The target is a DUF2794 domain-containing protein from Alphaproteobacteria, with the sequence: MKNINTISHKNINKSNLYFTRKEFSKILNYYSLGVAKGNWRDYSINFTKYEAYFHFYKNTSEKPSISIIKNKSKKNNFRVYYGFREPLFSNKLENLFSYINRKNIRLIKR

The starting binder is a nanobody (VHH), with the sequence: QVQLQESGGGLVQAGGSLRLSCAASGSISDFDLLGWYRQAPGKQRELVAVIVGENIAYADSVKGRFTISRDNAKNTVYLQMDSLRPEDTAVYYCNALRYGGNVYEYWGQGTQVTVSS

The two are predicted to dock like this:
């Protein structure tokens, strides 16, 4: 019987851009609150030389419903995509979270 | 490398209880996320319960009926499932994530829970 404990194969590469521990904790905590509300059910994380990605999914086989992205810019180094809308840029993750919250409230009021 | 192994699944009558265990082959004290997912036949995998730091979150469908907990000394994560319903029938998977500049994600092989009416 094959062991399904397959480690997600993401090699450590010191030239990649990563979230800091604090940034990662903020995004992960925000993700968990959305799980409790039924907004999304899964996530994915990816790092490249230039950008770090944290995606939230309503469905595992679909495109992400939310993408939070960090880049190397000194100003507005975070951005968020809500579905197919144009991104919001900010230097603070909290602004991205507020943006997502506002979009969710507008959908509920309809 | 940490290995996760679920146990405690089985057949139970609606309204009954089960306690799932997820034994880890190493320390779980420094994981950033510990959780349980489930997948019923023909359905997407869904998160059931998660511990992130000191915060615990549950899917709406299980709130008040399921309780996630951890015992760091035993390197074990638990899912207490009370007031079980037929719609809780699924394979339940233990999941863990550690972040240290890269992501280390671990999944168990799953344990079957079947709730008969």
């Amino acid at each position: 019987m094959k062991n399904i404990n397959t480690i997600s194969h993401k090699n450590i590469n010191k030239s990649n851009l990563y979230f800091t521990r604090k940034e990662f904790s903020k995004i992960l905590n925000y993700y968990s609150l959305g799980v409790a509300k039924g907004n999304w059910r899964d996530y994915s994380i990816n790092f490249t030389k230039y950008e770090a990605y944290f995606h939230f999914y309503k469905n595992t086989s679909e495109k992400p419903s939310i993408s939070i992205i960090k880049n190397k810019s000194k100003k507005n180094n975070f951005r968020v995509y809500y579905g197919f809308r144009e991104p919001l840029f900010s230097n603070k993750l909290e602004n991205l979270f507020s943006y997502i919250n506002r979009k969710n409230i507008r959908l509920i009021k309809r | 490398q940490v290995q996760l192994q679920e146990s405690g699944g089985g057949l139970v009558q609606a309204g009954g209880s089960l306690r799932l265990s997820c034994a880890a082959s190493g320390s779980i004290s420094d994981f950033d996320l510990l959780g349980w997912y489930r997948q019923a036949p023909g359905k997407q995998r869904e998160l059931v319960a998660v511990i992130v730091g000191e915060n615990i979150a549950y899917a709406d469908s299980v709130k008040g009926r399921f309780t996630i907990s951890r015992d760091n000394a035993k390197n074990t994560v638990y899912l207490q499932m009370d007031s079980l319903r037929p719609e809780d029938t699924a394979v339940y998977y233990c999941n863990a994530l550690r972040y240290g500049g890269n992501v280390y994600e671990y999944w168990g092989q799953g344990t079957q829970v079947t709730v008969s009416s």

Residues are numbered sequentially along each chain, not by an antibody scheme. The site on the target combines a helical face, running from R21 through F24, L28 and S32 to A36, with strand residues that include D42, Y43, I45 and F47. The nanobody's CDR1 and CDR2 meet the helical face, CDR3 reaches the aromatic side chains, and the framework adds contacts around them. All structures and binding effects described here are inferred by computation, and none has been measured. Each variant is made from the template, the best design up to that point, and compared with it.

The first change is Y99->W in CDR3. The tyrosine lies against target F19, F24 and F47 and hydrogen-bonds to the F19 backbone, while its own backbone bonds to target R21. The predicted effect is neutral, and the template is kept. Tryptophan preserves the bond to F19 and rests against target T20, R21 and F24. Elsewhere, contacts form with target Y31 and Y43, while CDR2 loses contacts with target N29 and S32, so gains and losses may cancel.

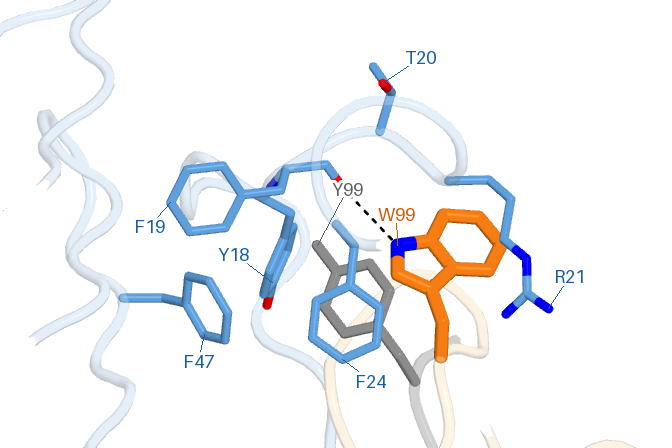
Y99->W is shown with the old side chain in gray, the new one in orange, and target residues, including F19, R21, F24 and F47, in blue. Each close-up shows one of several predicted models, with close polar atoms joined by dashes; the text counts only contacts that most of the models share.

In CDR1, D32->A replaces an aspartate that forms a salt bridge with target R21. The change is predicted to diminish binding and is dropped. The variant cannot be placed reliably on the target, but loss of the charge pair is a likely cause, since a methyl group cannot stand in for a carboxylate.

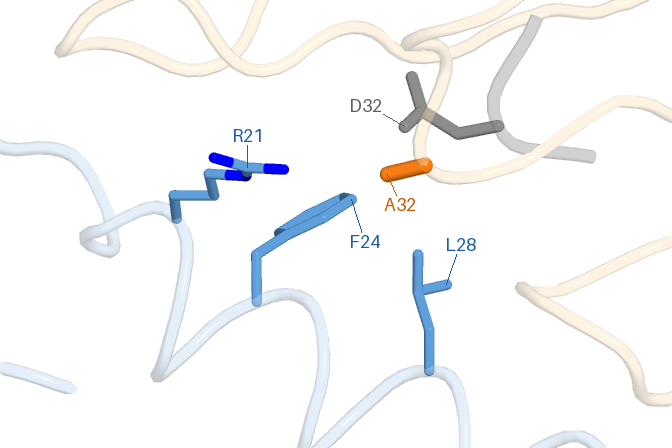
D32->A is shown beside target R21, F24 and L28.

G100->S gives a side chain to a CDR3 glycine that only grazes target R21. Predicted binding is essentially unchanged, and glycine stays. Serine makes the same marginal contact, which suggests that a small side chain has room here but little to do.

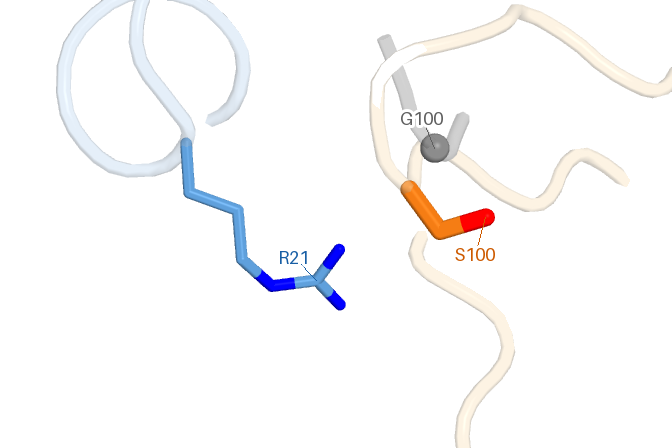
G100->S is shown with target R21.

Y99->D puts a short, acidic side chain in place of the binder's ring among target F19, F24 and F47. The predicted effect is negative, and no dependable bound arrangement emerges. Aspartate probably covers little of this nonpolar patch, and burying its charge would mean giving up favorable interactions with water.

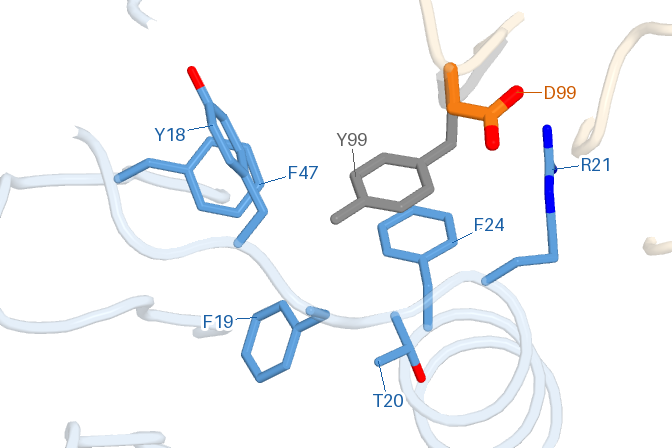
Y99->D is laid onto the template's pose, with target F19, R21, F24 and F47 among the residues drawn.

Also in CDR3, L97->R alters a leucine that sits against target F24 and Y43. This change is predicted to diminish binding. The arginine's contacts are uncertain, but a long, charged side chain is plausibly a poor match for a space where leucine meets aromatic rings.

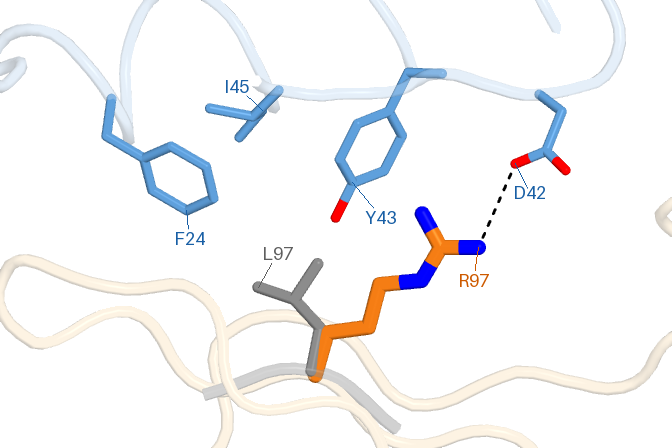
L97->R appears with target F24, D42, Y43 and I45.

L33->F enlarges the binder's CDR1 leucine, which touches target L28. The predicted effect is negative, so leucine is retained. The complex is not modelled with confidence. Because both side chains are hydrophobic, the difficulty probably lies in the size or flat shape of the ring.

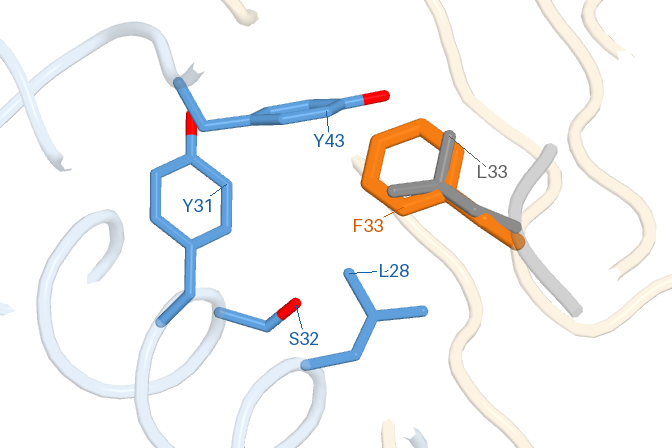
Binder L33->F is shown among target L28, Y31, S32 and Y43.

With Y99->I, a branched aliphatic residue replaces the tyrosine that contacts target F19, F24 and F47 and bonds to the F19 backbone. The change is predicted to diminish binding, and the variant has no well-defined placement. Set beside the tryptophan and aspartate variants, this suggests that hydrophobicity is not enough and that the position needs a large aromatic side chain, perhaps one that can donate a hydrogen bond.

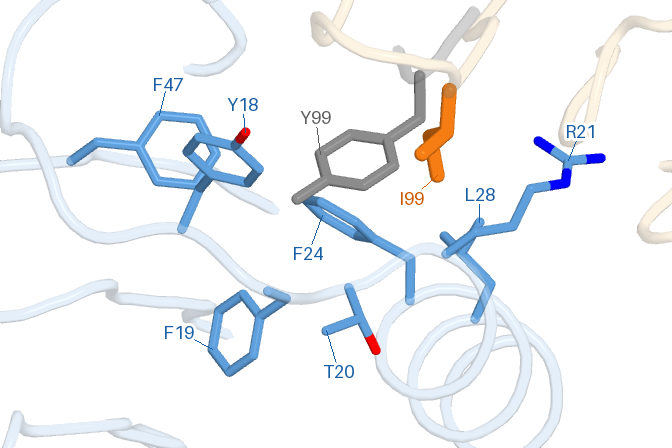
Y99->I is shown with target residues including F19, F24, L28 and F47.

In CDR2, V52->P replaces a valine resting on target L28. Its predicted effect is negative. Proline still meets L28 and also reaches target S32, but the hydrogen bond from binder N55 to target N29 disappears. Proline restricts the backbone and lacks an amide hydrogen, so it may disturb the shape of the loop.

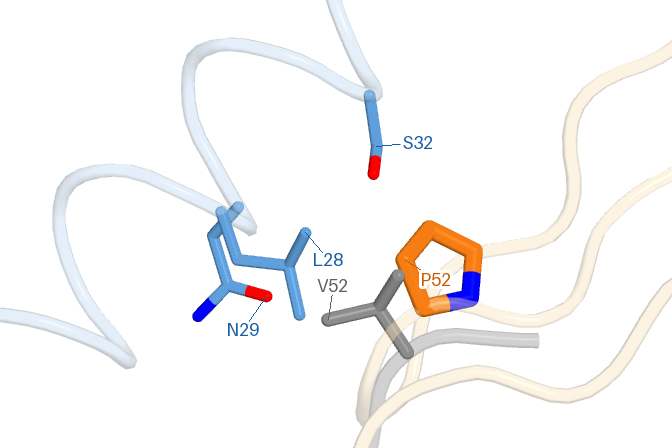
V52->P appears beside target L28, N29 and S32.

L33->D introduces a charge where the binder's leucine meets target L28. The change is predicted to diminish binding sharply, and no contacts can be assigned with confidence. A carboxylate is probably costly against this nonpolar surface. Together with the phenylalanine variant, the result suggests that shape matters here and hydrophobic character matters more.

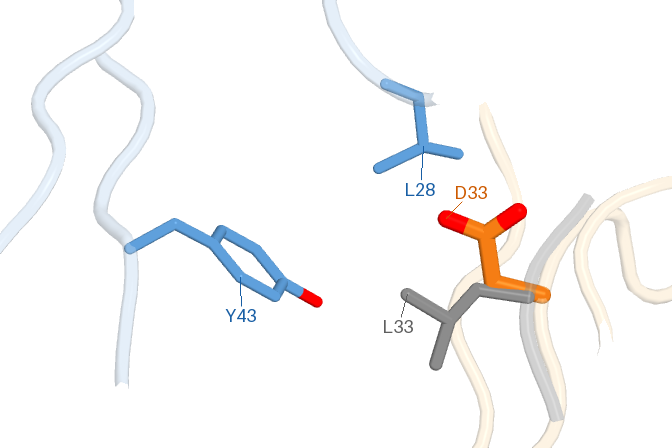
Binder L33->D is laid onto the template's pose, next to target L28 and Y43.

V50->T exchanges a methyl group for a hydroxyl on a CDR2 residue in faint contact with target S32. The predicted effect is negative. Threonine is just as marginal to S32, yet the nanobody shifts on the target: binder Q44 gains contact with target R41, binder V103 reaches target F24, and binder A57 leaves S32. The local contacts do not explain the result, although valine may help to support the binding surface.

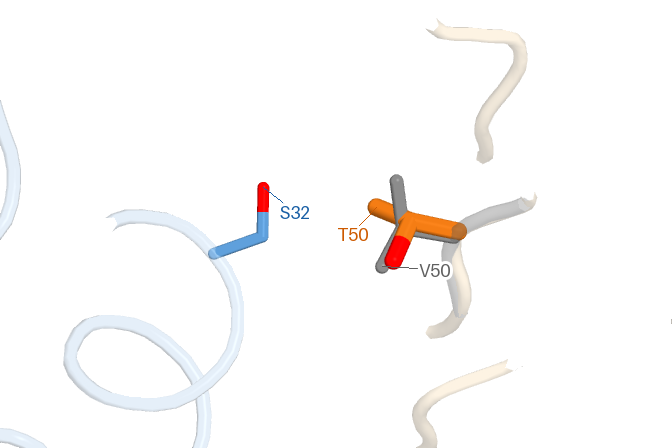
V50->T is shown near target S32, with the old binder laid onto the new pose.

D32->F places an aromatic ring where the binder's aspartate pairs with target R21. The predicted effect is strongly negative, and the bound geometry is unresolved. The penalty exceeds that of alanine, so added bulk may compound the loss of the salt bridge.

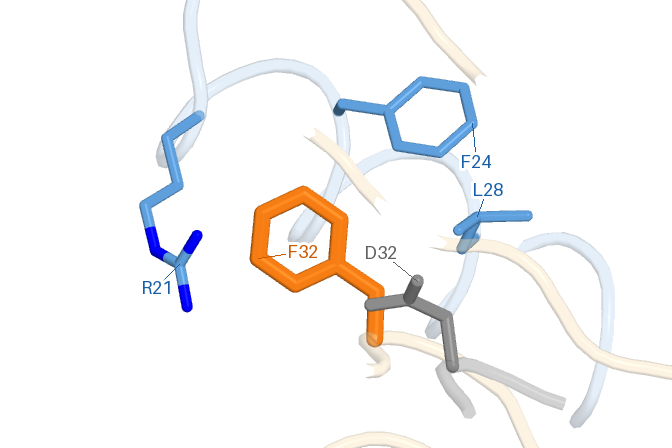
D32->F is shown with target R21, F24 and L28.

N55->L makes a nonpolar residue of the CDR2 asparagine that hydrogen-bonds to target N29. Binding is predicted to stay about the same, and the template keeps asparagine. Leucine lies along target N29, S32 and L33, and this packing may make up for the missing hydrogen bond.

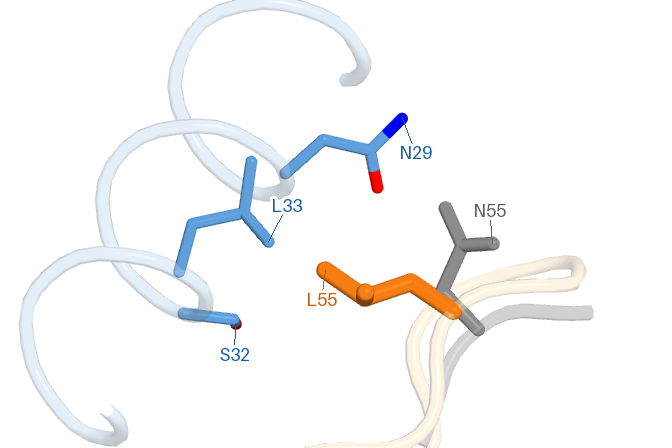
N55->L appears alongside target N29, S32 and L33.

V52->F substitutes a larger side chain for the binder's valine at target L28. The change is predicted to diminish binding. The ring meets target N29, S32 and L33 instead of L28, and binder A57 loses its contact with S32. As proline also fares poorly, the position seems to favor a compact side chain that reaches L28 without constraining the backbone.

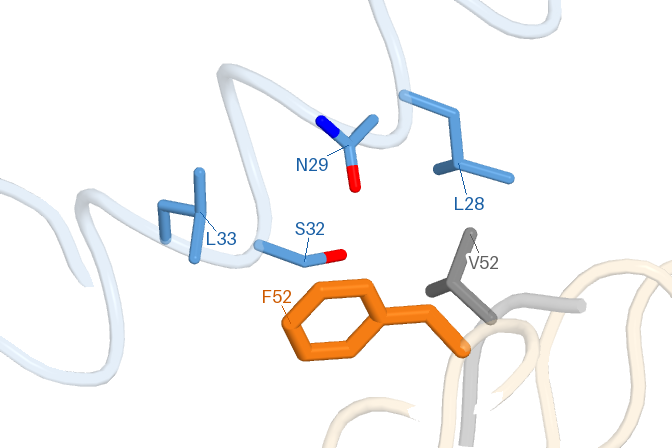
V52->F is shown among target L28, N29, S32 and L33.

D32->W exchanges the binder's salt-bridge partner for target R21 for the bulkiest aromatic residue. This is predicted to diminish binding greatly, and the variant's placement is again uncertain. The replacements at this position tell a consistent story, in which losing the carboxylate appears harmful and putting a large ring in its place more so.

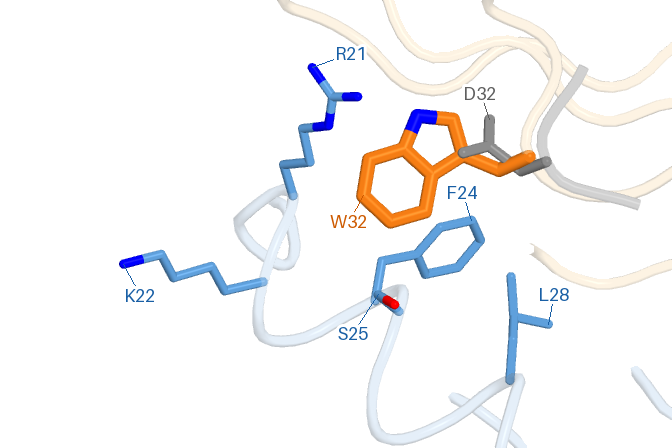
D32->W is shown with target R21, K22, F24, S25 and L28.

Y58->F removes the hydroxyl from a CDR2 tyrosine that lightly brushes target V35 and A36. The predicted effect is positive, and this variant becomes the template. Phenylalanine keeps only a slight contact with V35, so direct interactions do not account for the gain. An indirect effect on how CDR2 sits is possible.

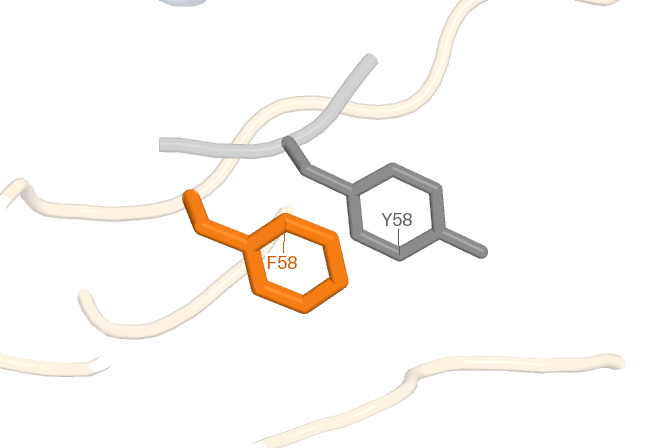
Y58->F is shown alone, as no target residue is close enough to be drawn.

N102->G removes a CDR3 side chain at a position that, in the new template, hydrogen-bonds to the backbone of target K10. The change is predicted to boost binding and is carried forward. Glycine lacks that bond and only skims target Y18 and F47, which leaves the gain unexplained by its contacts. Its small size and backbone freedom may let CDR3 settle more easily against the target.

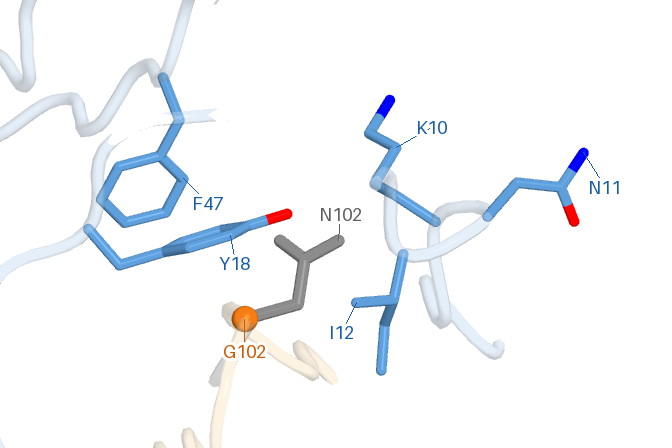
N102->G is shown with target K10, N11, I12, Y18 and F47.

The best design overall combines Y58->F and N102->G, and has the sequence: QVQLQESGGGLVQAGGSLRLSCAASGSISDFDLLGWYRQAPGKQRELVAVIVGENIAFADSVKGRFTISRDNAKNTVYLQMDSLRPEDTAVYYCNALRYGGGVYEYWGQGTQVTVSS

Relative to the starting nanobody, the predicted effect is strongly positive, although the interface is modelled with only moderate confidence.

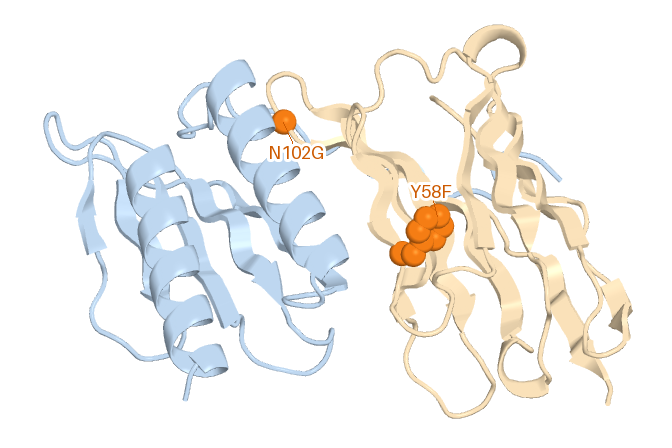
The final complex is shown with the target in pale blue, the binder in pale orange, and the changes Y58->F and N102->G as orange spheres.

For this target, the predictions favor a closely fitted hydrophobic center with charge pairs around it. Binder position 99 calls for a large aromatic residue, tyrosine or tryptophan, that covers target F24 and bonds to the target F19 backbone. Leucine suits binder position 97, against target F24 and Y43, and position 33, against target L28 and Y43, while a compact valine at 52 fits target L28 and S32. Aspartate is favored at binder position 32 for its salt bridge with target R21. The final model also pairs binder R45 with target D42, binder L47 with target V35, and binder V103 with target I45 and F47, though no variant tests these contacts.

At the binder's margins, the predictions favor phenylalanine at 58, glycine at 102 and valine at 50, and they tolerate leucine at 55 and serine at 100. They argue against charged side chains at 33, 97 and 99, an aliphatic replacement at 99, aromatic bulk at 32, 33 and 52, proline at 52, and loss of the acidic partner for target R21.